# Reading an antibody interface on DNA-invertase Hin

The surface this antibody Fv covers on DNA-invertase Hin, from Bacillota, takes in a helix, the loop and strand that follow it, and the nearby N-terminus.

Target sequence: MSKIGYIRVSTEHQETARQQEIMCDYQVDRIFSEKLSGANTDRPQFRAMLDYVREGDTLYVESISRLGRSTKDLLNIIDTLTEKGVCLCQ

Starting design: VH: QVQLQQSDAELVKPGASVKISCKASGYDFAQFGMHWAKQKPEQGLEWIGYILPELGAAKYNEKFKGKATLTADKSSSTAYMQLNSLTSEDSAVYFCKRAYKGHWGQGTTLTVSS VL: DIQMTQSPASLSVSVGETVTITCRASENIKNYLAWYQQKQGKSPQLLVYAASKLGDGVPSRFSGSGSGTQYSLKINSLQSEDFGSYYCQHSYKLPRTFGGGTRLEIK

In silico complex, binder last:
Amino acid sequence: MSKIGYIRVSTEHQETARQQEIMCDYQVDRIFSEKLSGANTDRPQFRAMLDYVREGDTLYVESISRLGRSTKDLLNIIDTLTEKGVCLCQ
Amino acid sequence: QVQLQQSDAELVKPGASVKISCKASGYDFAQFGMHWAKQKPEQGLEWIGYILPELGAAKYNEKFKGKATLTADKSSSTAYMQLNSLTSEDSAVYFCKRAYKGHWGQGTTLTVSS
Amino acid sequence: DIQMTQSPASLSVSVGETVTITCRASENIKNYLAWYQQKQGKSPQLLVYAASKLGDGVPSRFSGSGSGTQYSLKINSLQSEDFGSYYCQHSYKLPRTFGGGTRLEIK
Repeated sequence: MSKIGYIRVSTEHQETARQQEIMCDYQVDRIFSEKLSGANTDRPQFRAMLDYVREGDTLYVESISRLGRSTKDLLNIIDTLTEKGVCLCQ
Repeated sequence: QVQLQQSDAELVKPGASVKISCKASGYDFAQFGMHWAKQKPEQGLEWIGYILPELGAAKYNEKFKGKATLTADKSSSTAYMQLNSLTSEDSAVYFCKRAYKGHWGQGTTLTVSS
Repeated sequence: DIQMTQSPASLSVSVGETVTITCRASENIKNYLAWYQQKQGKSPQLLVYAASKLGDGVPSRFSGSGSGTQYSLKINSLQSEDFGSYYCQHSYKLPRTFGGGTRLEIK
């Protein structure tokens, strides 16, 4: 049972610092940090995180609404986590 | 194979500062939190604080705020704990511990003696 | 802060006996509990995480149980290498407090 963080890093220093403070307050055991890329929507850290998490884990994200690229994508992600028994927290 | 190698024992005078290091190998140092703990002779363990090297952000047990400062150097895969304004109450063994699967450093003995 | 009350503080037992050590949390820690073994002059080593899951390479004579505020570590058929100190620690929230420890001595 682990605390897992996923964040997306941008050039907004103040926003990034706030996200970092929140993750540290949750004392996440492992963090997956995705660098935002202009045209590229590939998320290798997100895929690695999904492969890593397991039943009983808690996944902390900065914003659930920003986790998916569309409403359908978000619902599929939530279904995947639910099937794995992973708790999603914002 | 995960290893946490701490710096050597320190003998220091009251009022001094020390910086204890914890060099990590065998895993992605930046992605895992690092915890620090204190153990005095014949006493239990106390949690000092936590740092997440990817973020460079730390949280402290209130008891150790102002006493301990946690930092991390991602390029050398090394976490540091600085202890300030040392007194005999700071004499202890200090451990680093990775925030997953219970990997501990070997401990660093600090002796504060006048 | 969550207080972790560990008992007994010490215990003298013979090889082959079964030992139970308990840890009580001052509030529900939702199975965010680990057990560590510390041999004289060594660093602690993980025995149990998530209240009941064995760490890598930990002998099956060790088992963890409990939920909510009450947790136990059980050692079946005690071996001579099992003497030392045992600590529980919660990881539910900050600070991650430890139990006071149990010194296990071989009679």

All structures and binding effects here are computed, and only experiments could confirm them. Residues are numbered sequentially along each chain, not by an antibody scheme. Each variant is built from and compared with the incumbent, the best design so far.

## The target's helix, loop and strand

What do heavy-chain A57L in CDR-H2 and light-chain R96Y in CDR-L3 do together?

They are predicted to weaken binding. Leucine extends alanine's contact with target C24 to Q20 and E21. Tyrosine still lies against target Q27, but gives up arginine's hydrogen bond to that backbone and its salt bridge with target D29. The polar losses may outweigh the added packing, though neither mutation is tested alone.

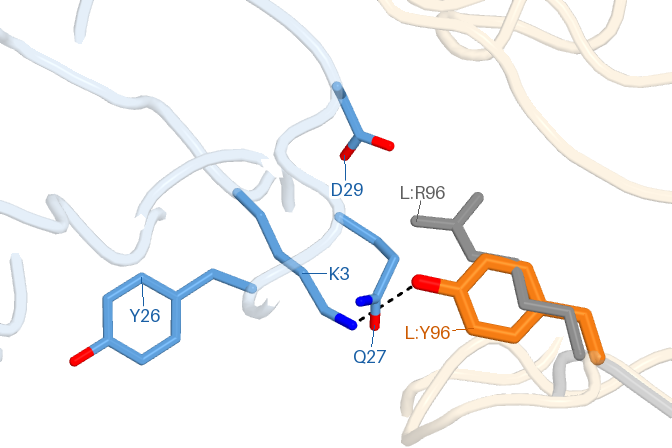
Light-chain R96Y near target K3, Q27 and D29, with the old side chain gray, the new one orange and target residues blue. Here and below, any dashes link polar atoms that lie close in one sampled model; the text counts only contacts that most of the models share.

How does heavy-chain Q31M in CDR-H1 fare?

It is a poorer predicted binder. The main-chain hydrogen bond with target I31 survives, but methionine cannot replace the glutamine amide's bonds to target R30 and Q45, which probably explains the decline.

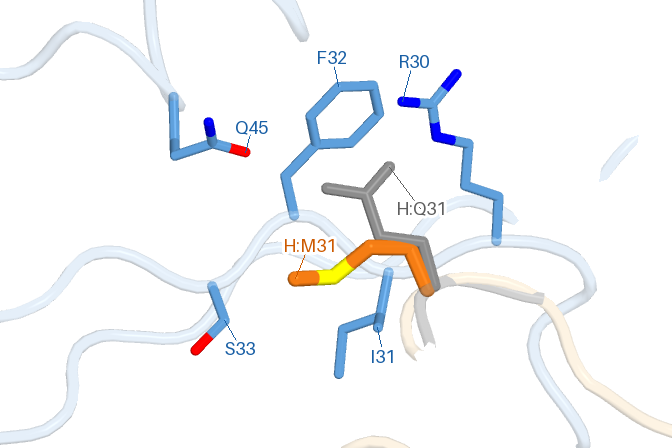
Heavy-chain Q31M beside target R30, I31 and Q45.

What follows from light-chain S91E in CDR-L3?

It is predicted to strengthen binding and is carried forward. Both residues hydrogen-bond to target K3 through their backbone, so the contacts do not explain the gain. Longer-range attraction between glutamate and that lysine is one possibility.

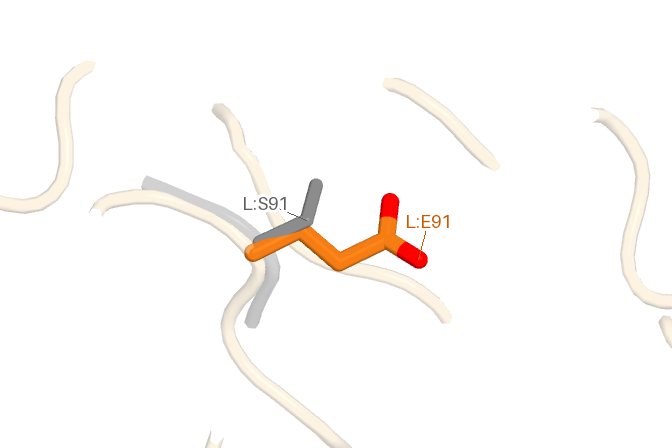
Light-chain S91E, with no target residue close enough to draw.

How does heavy-chain L55F in CDR-H2 combine with light-chain R96Q?

The variant is predicted to bind more tightly and becomes the incumbent. Phenylalanine keeps leucine's contacts with target Q20 and I31 while reaching the hydrophobic I7 and V9. Glutamine hydrogen-bonds to target Q27, giving up the D29 salt bridge but removing a positive charge near target K3. Heavy-chain H35 also meets target Q27, while heavy-chain Q31 loses its bond to target Q45. Fuller packing, less repulsion or both could be responsible.

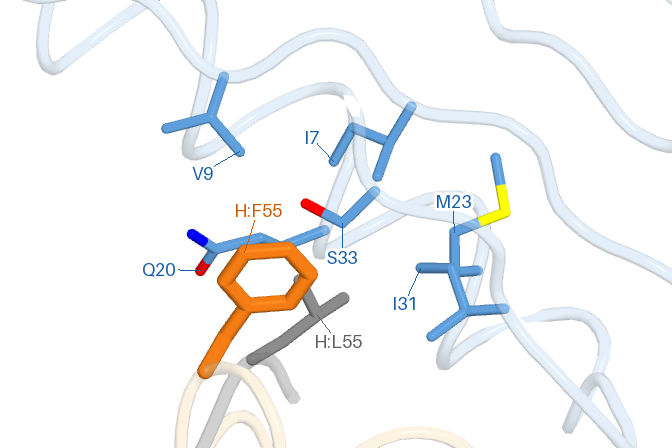
Heavy-chain L55F among target I7, V9, Q20 and I31.

What happens with heavy-chain F55Q and A58L, both in CDR-H2?

The pair is predicted to weaken binding. Glutamine retains target Q20 but loses I7, V9 and I31, and heavy-chain H35 leaves target Q27. Position 58 only grazes target C24 with either side chain, so lost hydrophobic packing at 55 is the likelier cause.

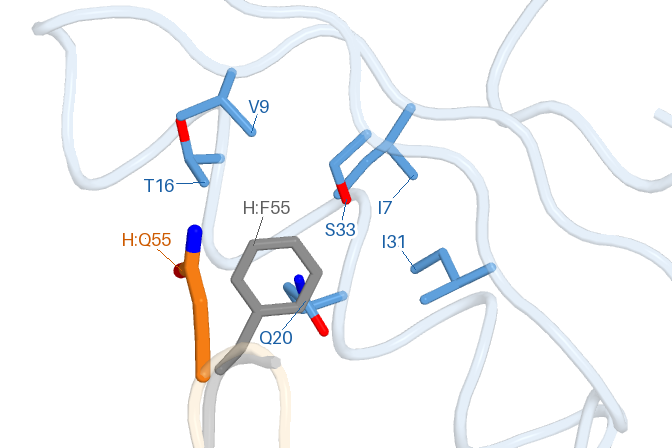
Heavy-chain F55Q with target I7, V9, Q20 and I31.

## The target's N-terminus and central loop

Where do heavy-chain Y100D in CDR-H3 and light-chain L94I in CDR-L3 leave the design?

Predicted binding is about the same, and the incumbent stays. Aspartate trades tyrosine's packing against target S2 for hydrogen bonds to target S2 and Y52 and contact with D29. Isoleucine keeps target Q27 but loses D25. Heavy-chain F55 also loses target V9, and light-chain Y92 its bond to target K3, so gains and losses may cancel.

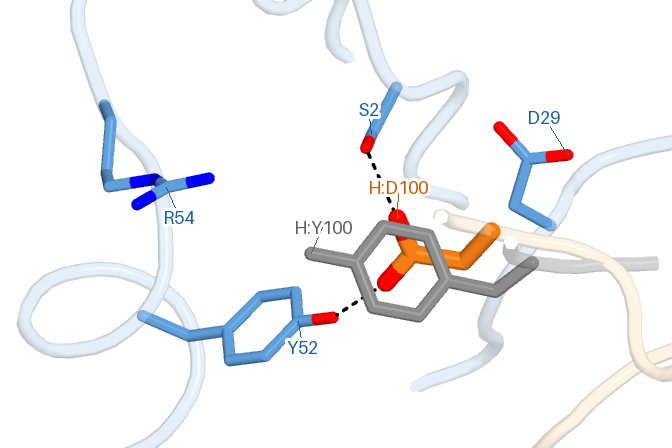
Heavy-chain Y100D near target S2, D29, Y52 and R54.

What is the effect of heavy-chain Y50N in CDR-H2?

It is predicted to weaken binding greatly. Tyrosine rests against target C24 and Q27 and hydrogen-bonds to the V28 backbone, whereas asparagine appears too short to do either job. Heavy-chain L52 picks up target V28, but heavy-chain H35 loses target Q27.

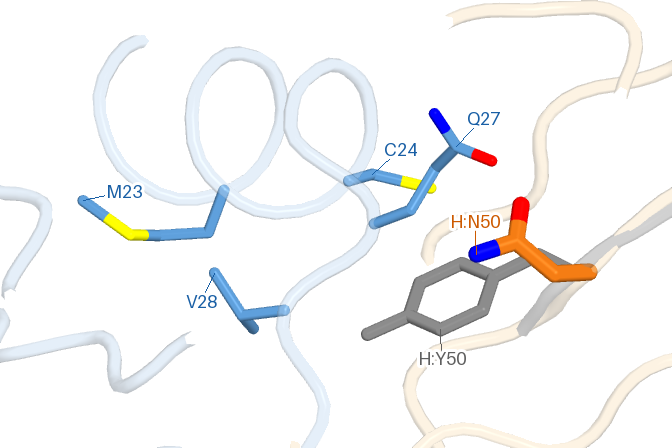
Heavy-chain Y50N facing target C24, Q27 and V28.

What comes of light-chain Y32G in CDR-L1 together with light-chain Q96K?

This is a far poorer predicted binder. Glycine removes the ring that covers target M1 and K3 and the hydroxyl that bonds to T58. Lysine loses glutamine's hydrogen bond to target Q27 and hardly reaches it. Heavy-chain contacts show both gains and losses, and either mutation could account for much of the drop.

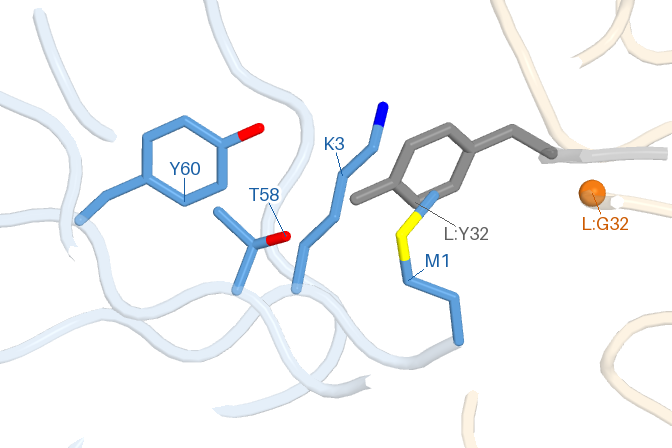
Light-chain Y32G beside target M1, K3 and T58.

## CDR-H2 along the helix and strand

How does heavy-chain Y50R compare with the incumbent?

It is predicted to bind far more weakly. The variant cannot be placed reliably on the target, so its contacts are unknown. Taken with asparagine's result, this suggests that the site favors tyrosine's ring and hydroxyl, and that length alone is no substitute.

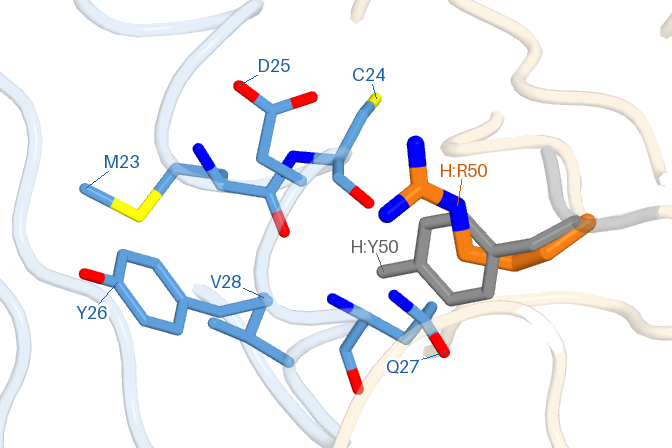
Heavy-chain Y50R laid onto the earlier design's pose, near target C24, Q27 and V28.

What do heavy-chain L52Y in CDR-H2 and light-chain K93R in CDR-L3 produce?

They make a poorer predicted binder. Tyrosine keeps leucine's contact with target I31, adds R30 and bonds to the I31 backbone. However, heavy-chain Q31 loses its hydrogen bonds to those same residues, suggesting that the larger ring displaces a useful neighbor. Light-chain position 93 stays at the fringe of target Q27.

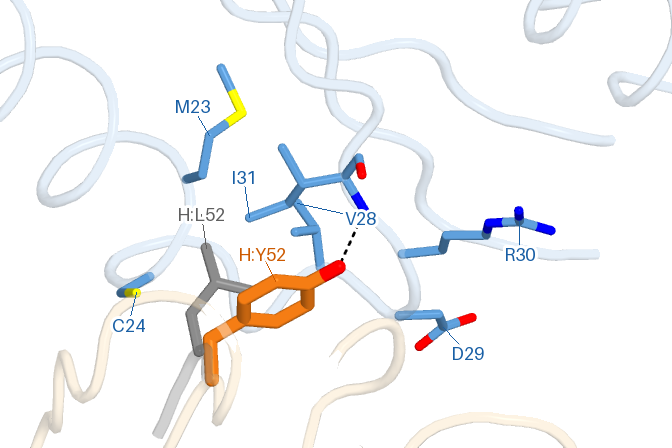
Heavy-chain L52Y alongside target R30 and I31.

How does binding respond to heavy-chain F55N?

The variant is predicted to bind much more weakly. Like glutamine, asparagine keeps target Q20 and loses I7, V9 and I31. A hydrogen bond gained between heavy-chain E54 and target S33 does not compensate. This single mutation supports the inference that the patch needs a hydrophobic partner.

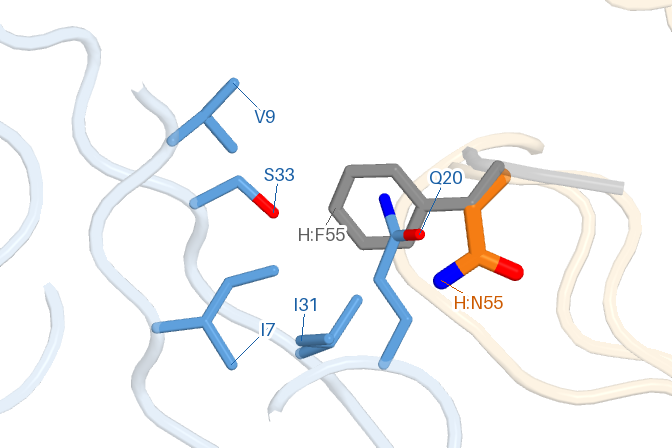
Heavy-chain F55N among target I7, V9, Q20 and I31.

## The flanks of the interface

What results from heavy-chain A57L paired with light-chain Y32W?

The pair is predicted to strengthen binding, and both mutations join the incumbent. Leucine settles against target Q20, E21 and C24, where alanine makes only glancing contact. Tryptophan gives up the bond to target T58 but spreads across M1, S2 and K3. Heavy-chain Q31 also regains target Q45, among other shifts. Broader packing plausibly helps, but neither mutation is isolated, and A57L also appears in a poorer variant.

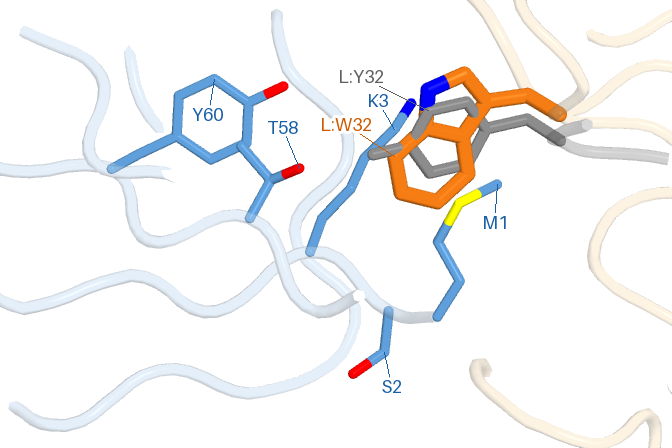
Light-chain Y32W with target M1, S2, K3 and T58.

How do heavy-chain A99G in CDR-H3 and light-chain K93R fare together?

Predicted binding is essentially unchanged, and neither is kept. Glycine loses most of alanine's contact with target D29, while arginine, like lysine, only brushes target Q27. The alanine methyl group seems to contribute little.

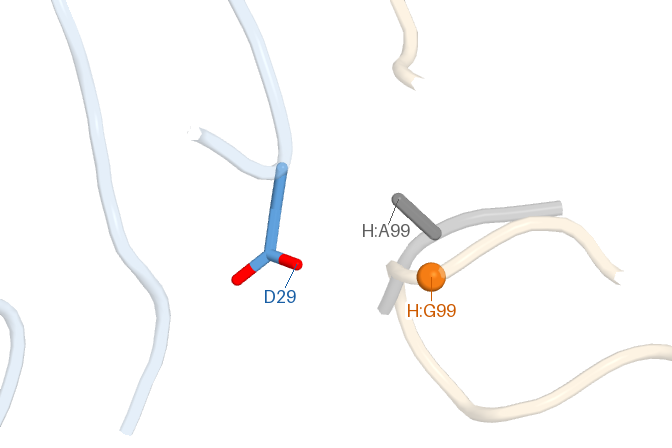
Heavy-chain A99G beside target D29.

What happens when CDR-H1 takes heavy-chain Q31P and F32Y?

The variant is predicted to bind about as tightly, so the incumbent stands. Proline keeps the main-chain bond with target I31 but loses the side-chain bonds to R30 and Q45. Tyrosine preserves phenylalanine's packing against target R30 and adds hydrogen bonds to target R30 and Y52, perhaps making up the difference.

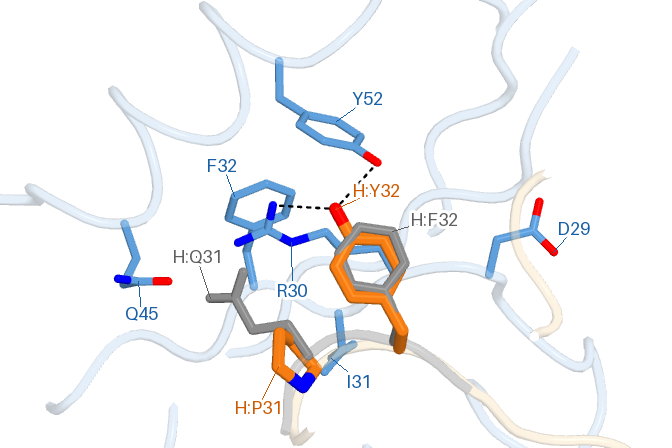
Heavy-chain Q31P and F32Y near target R30, I31, Q45 and Y52.

What do light-chain N31Q in CDR-L1 and Y92T in CDR-L3 do?

They leave predicted binding much as it is and are not adopted. Position 31 scarcely meets target M1 with either amide. Threonine loses tyrosine's backbone bond to target K3, which appears dispensable here.

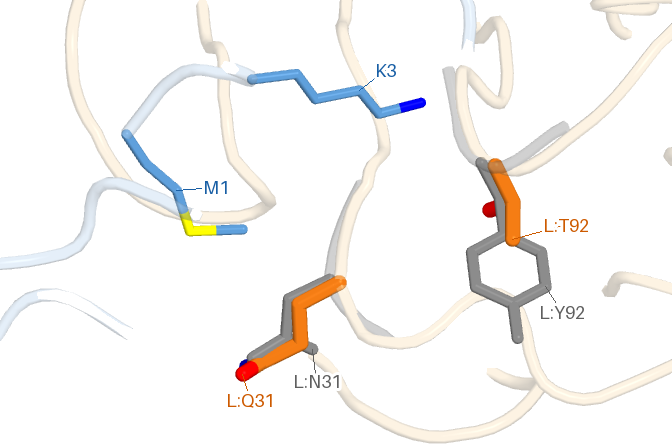
Light-chain Y92T and N31Q near target M1 and K3.

How does heavy-chain F55L combine with light-chain W32K?

The combination is predicted to weaken binding. Leucine holds target Q20 and I31 but misses I7. Lysine loses tryptophan's packing across target M1, S2 and K3, and its charge may suit that lysine-bearing patch poorly. Either lost ring could matter.

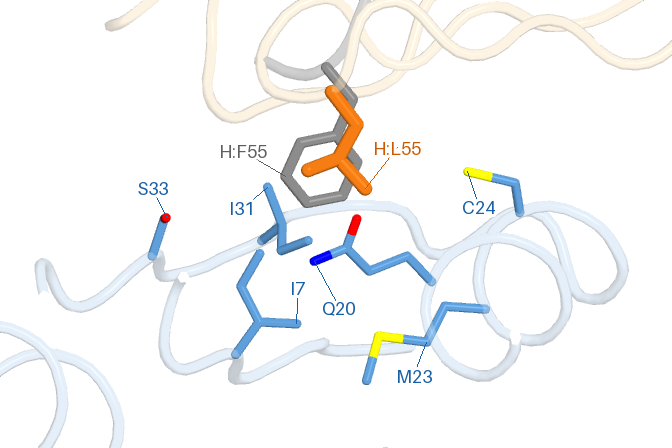
Heavy-chain F55L with target I7, Q20 and I31.

## The whole interface

The best design carries heavy-chain L55F and A57L with light-chain Y32W, S91E and R96Q. It is a far better predicted binder than the start, and its interface is modelled with confidence.

Final design: VH: QVQLQQSDAELVKPGASVKISCKASGYDFAQFGMHWAKQKPEQGLEWIGYILPEFGLAKYNEKFKGKATLTADKSSSTAYMQLNSLTSEDSAVYFCKRAYKGHWGQGTTLTVSS VL: DIQMTQSPASLSVSVGETVTITCRASENIKNWLAWYQQKQGKSPQLLVYAASKLGDGVPSRFSGSGSGTQYSLKINSLQSEDFGSYYCQHEYKLPQTFGGGTRLEIK

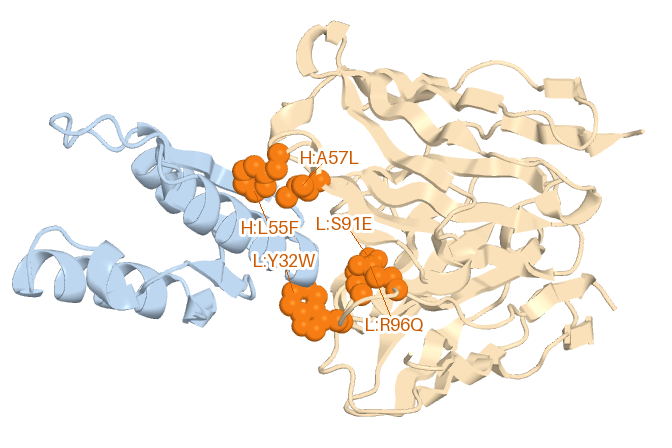
The final complex, with the target pale blue, the binder pale orange and side chains that differ from the start as orange spheres.

On the heavy chain, the predictions most clearly favor tyrosine at 50, against target C24, Q27 and V28, and phenylalanine at 55, over target I7 and I31. Leucines at 52 and 57 fill out the packing, while heavy-chain K59, never varied, pairs with target E21 and D25. CDR-H1 appears to need main-chain bonds to target D29 and I31 and a hydrogen-bonding partner for R30.

On the light chain, they favor an aromatic ring at 32 over the target's N-terminus, glutamate at 91 and glutamine at 96 bonded to target Q27, although the evidence for 32 and 96 comes from paired mutations. They argue against replacing heavy-chain Y50, putting polar amides at heavy-chain 55, crowding heavy-chain Q31 from position 52, or removing the ring at light-chain 32.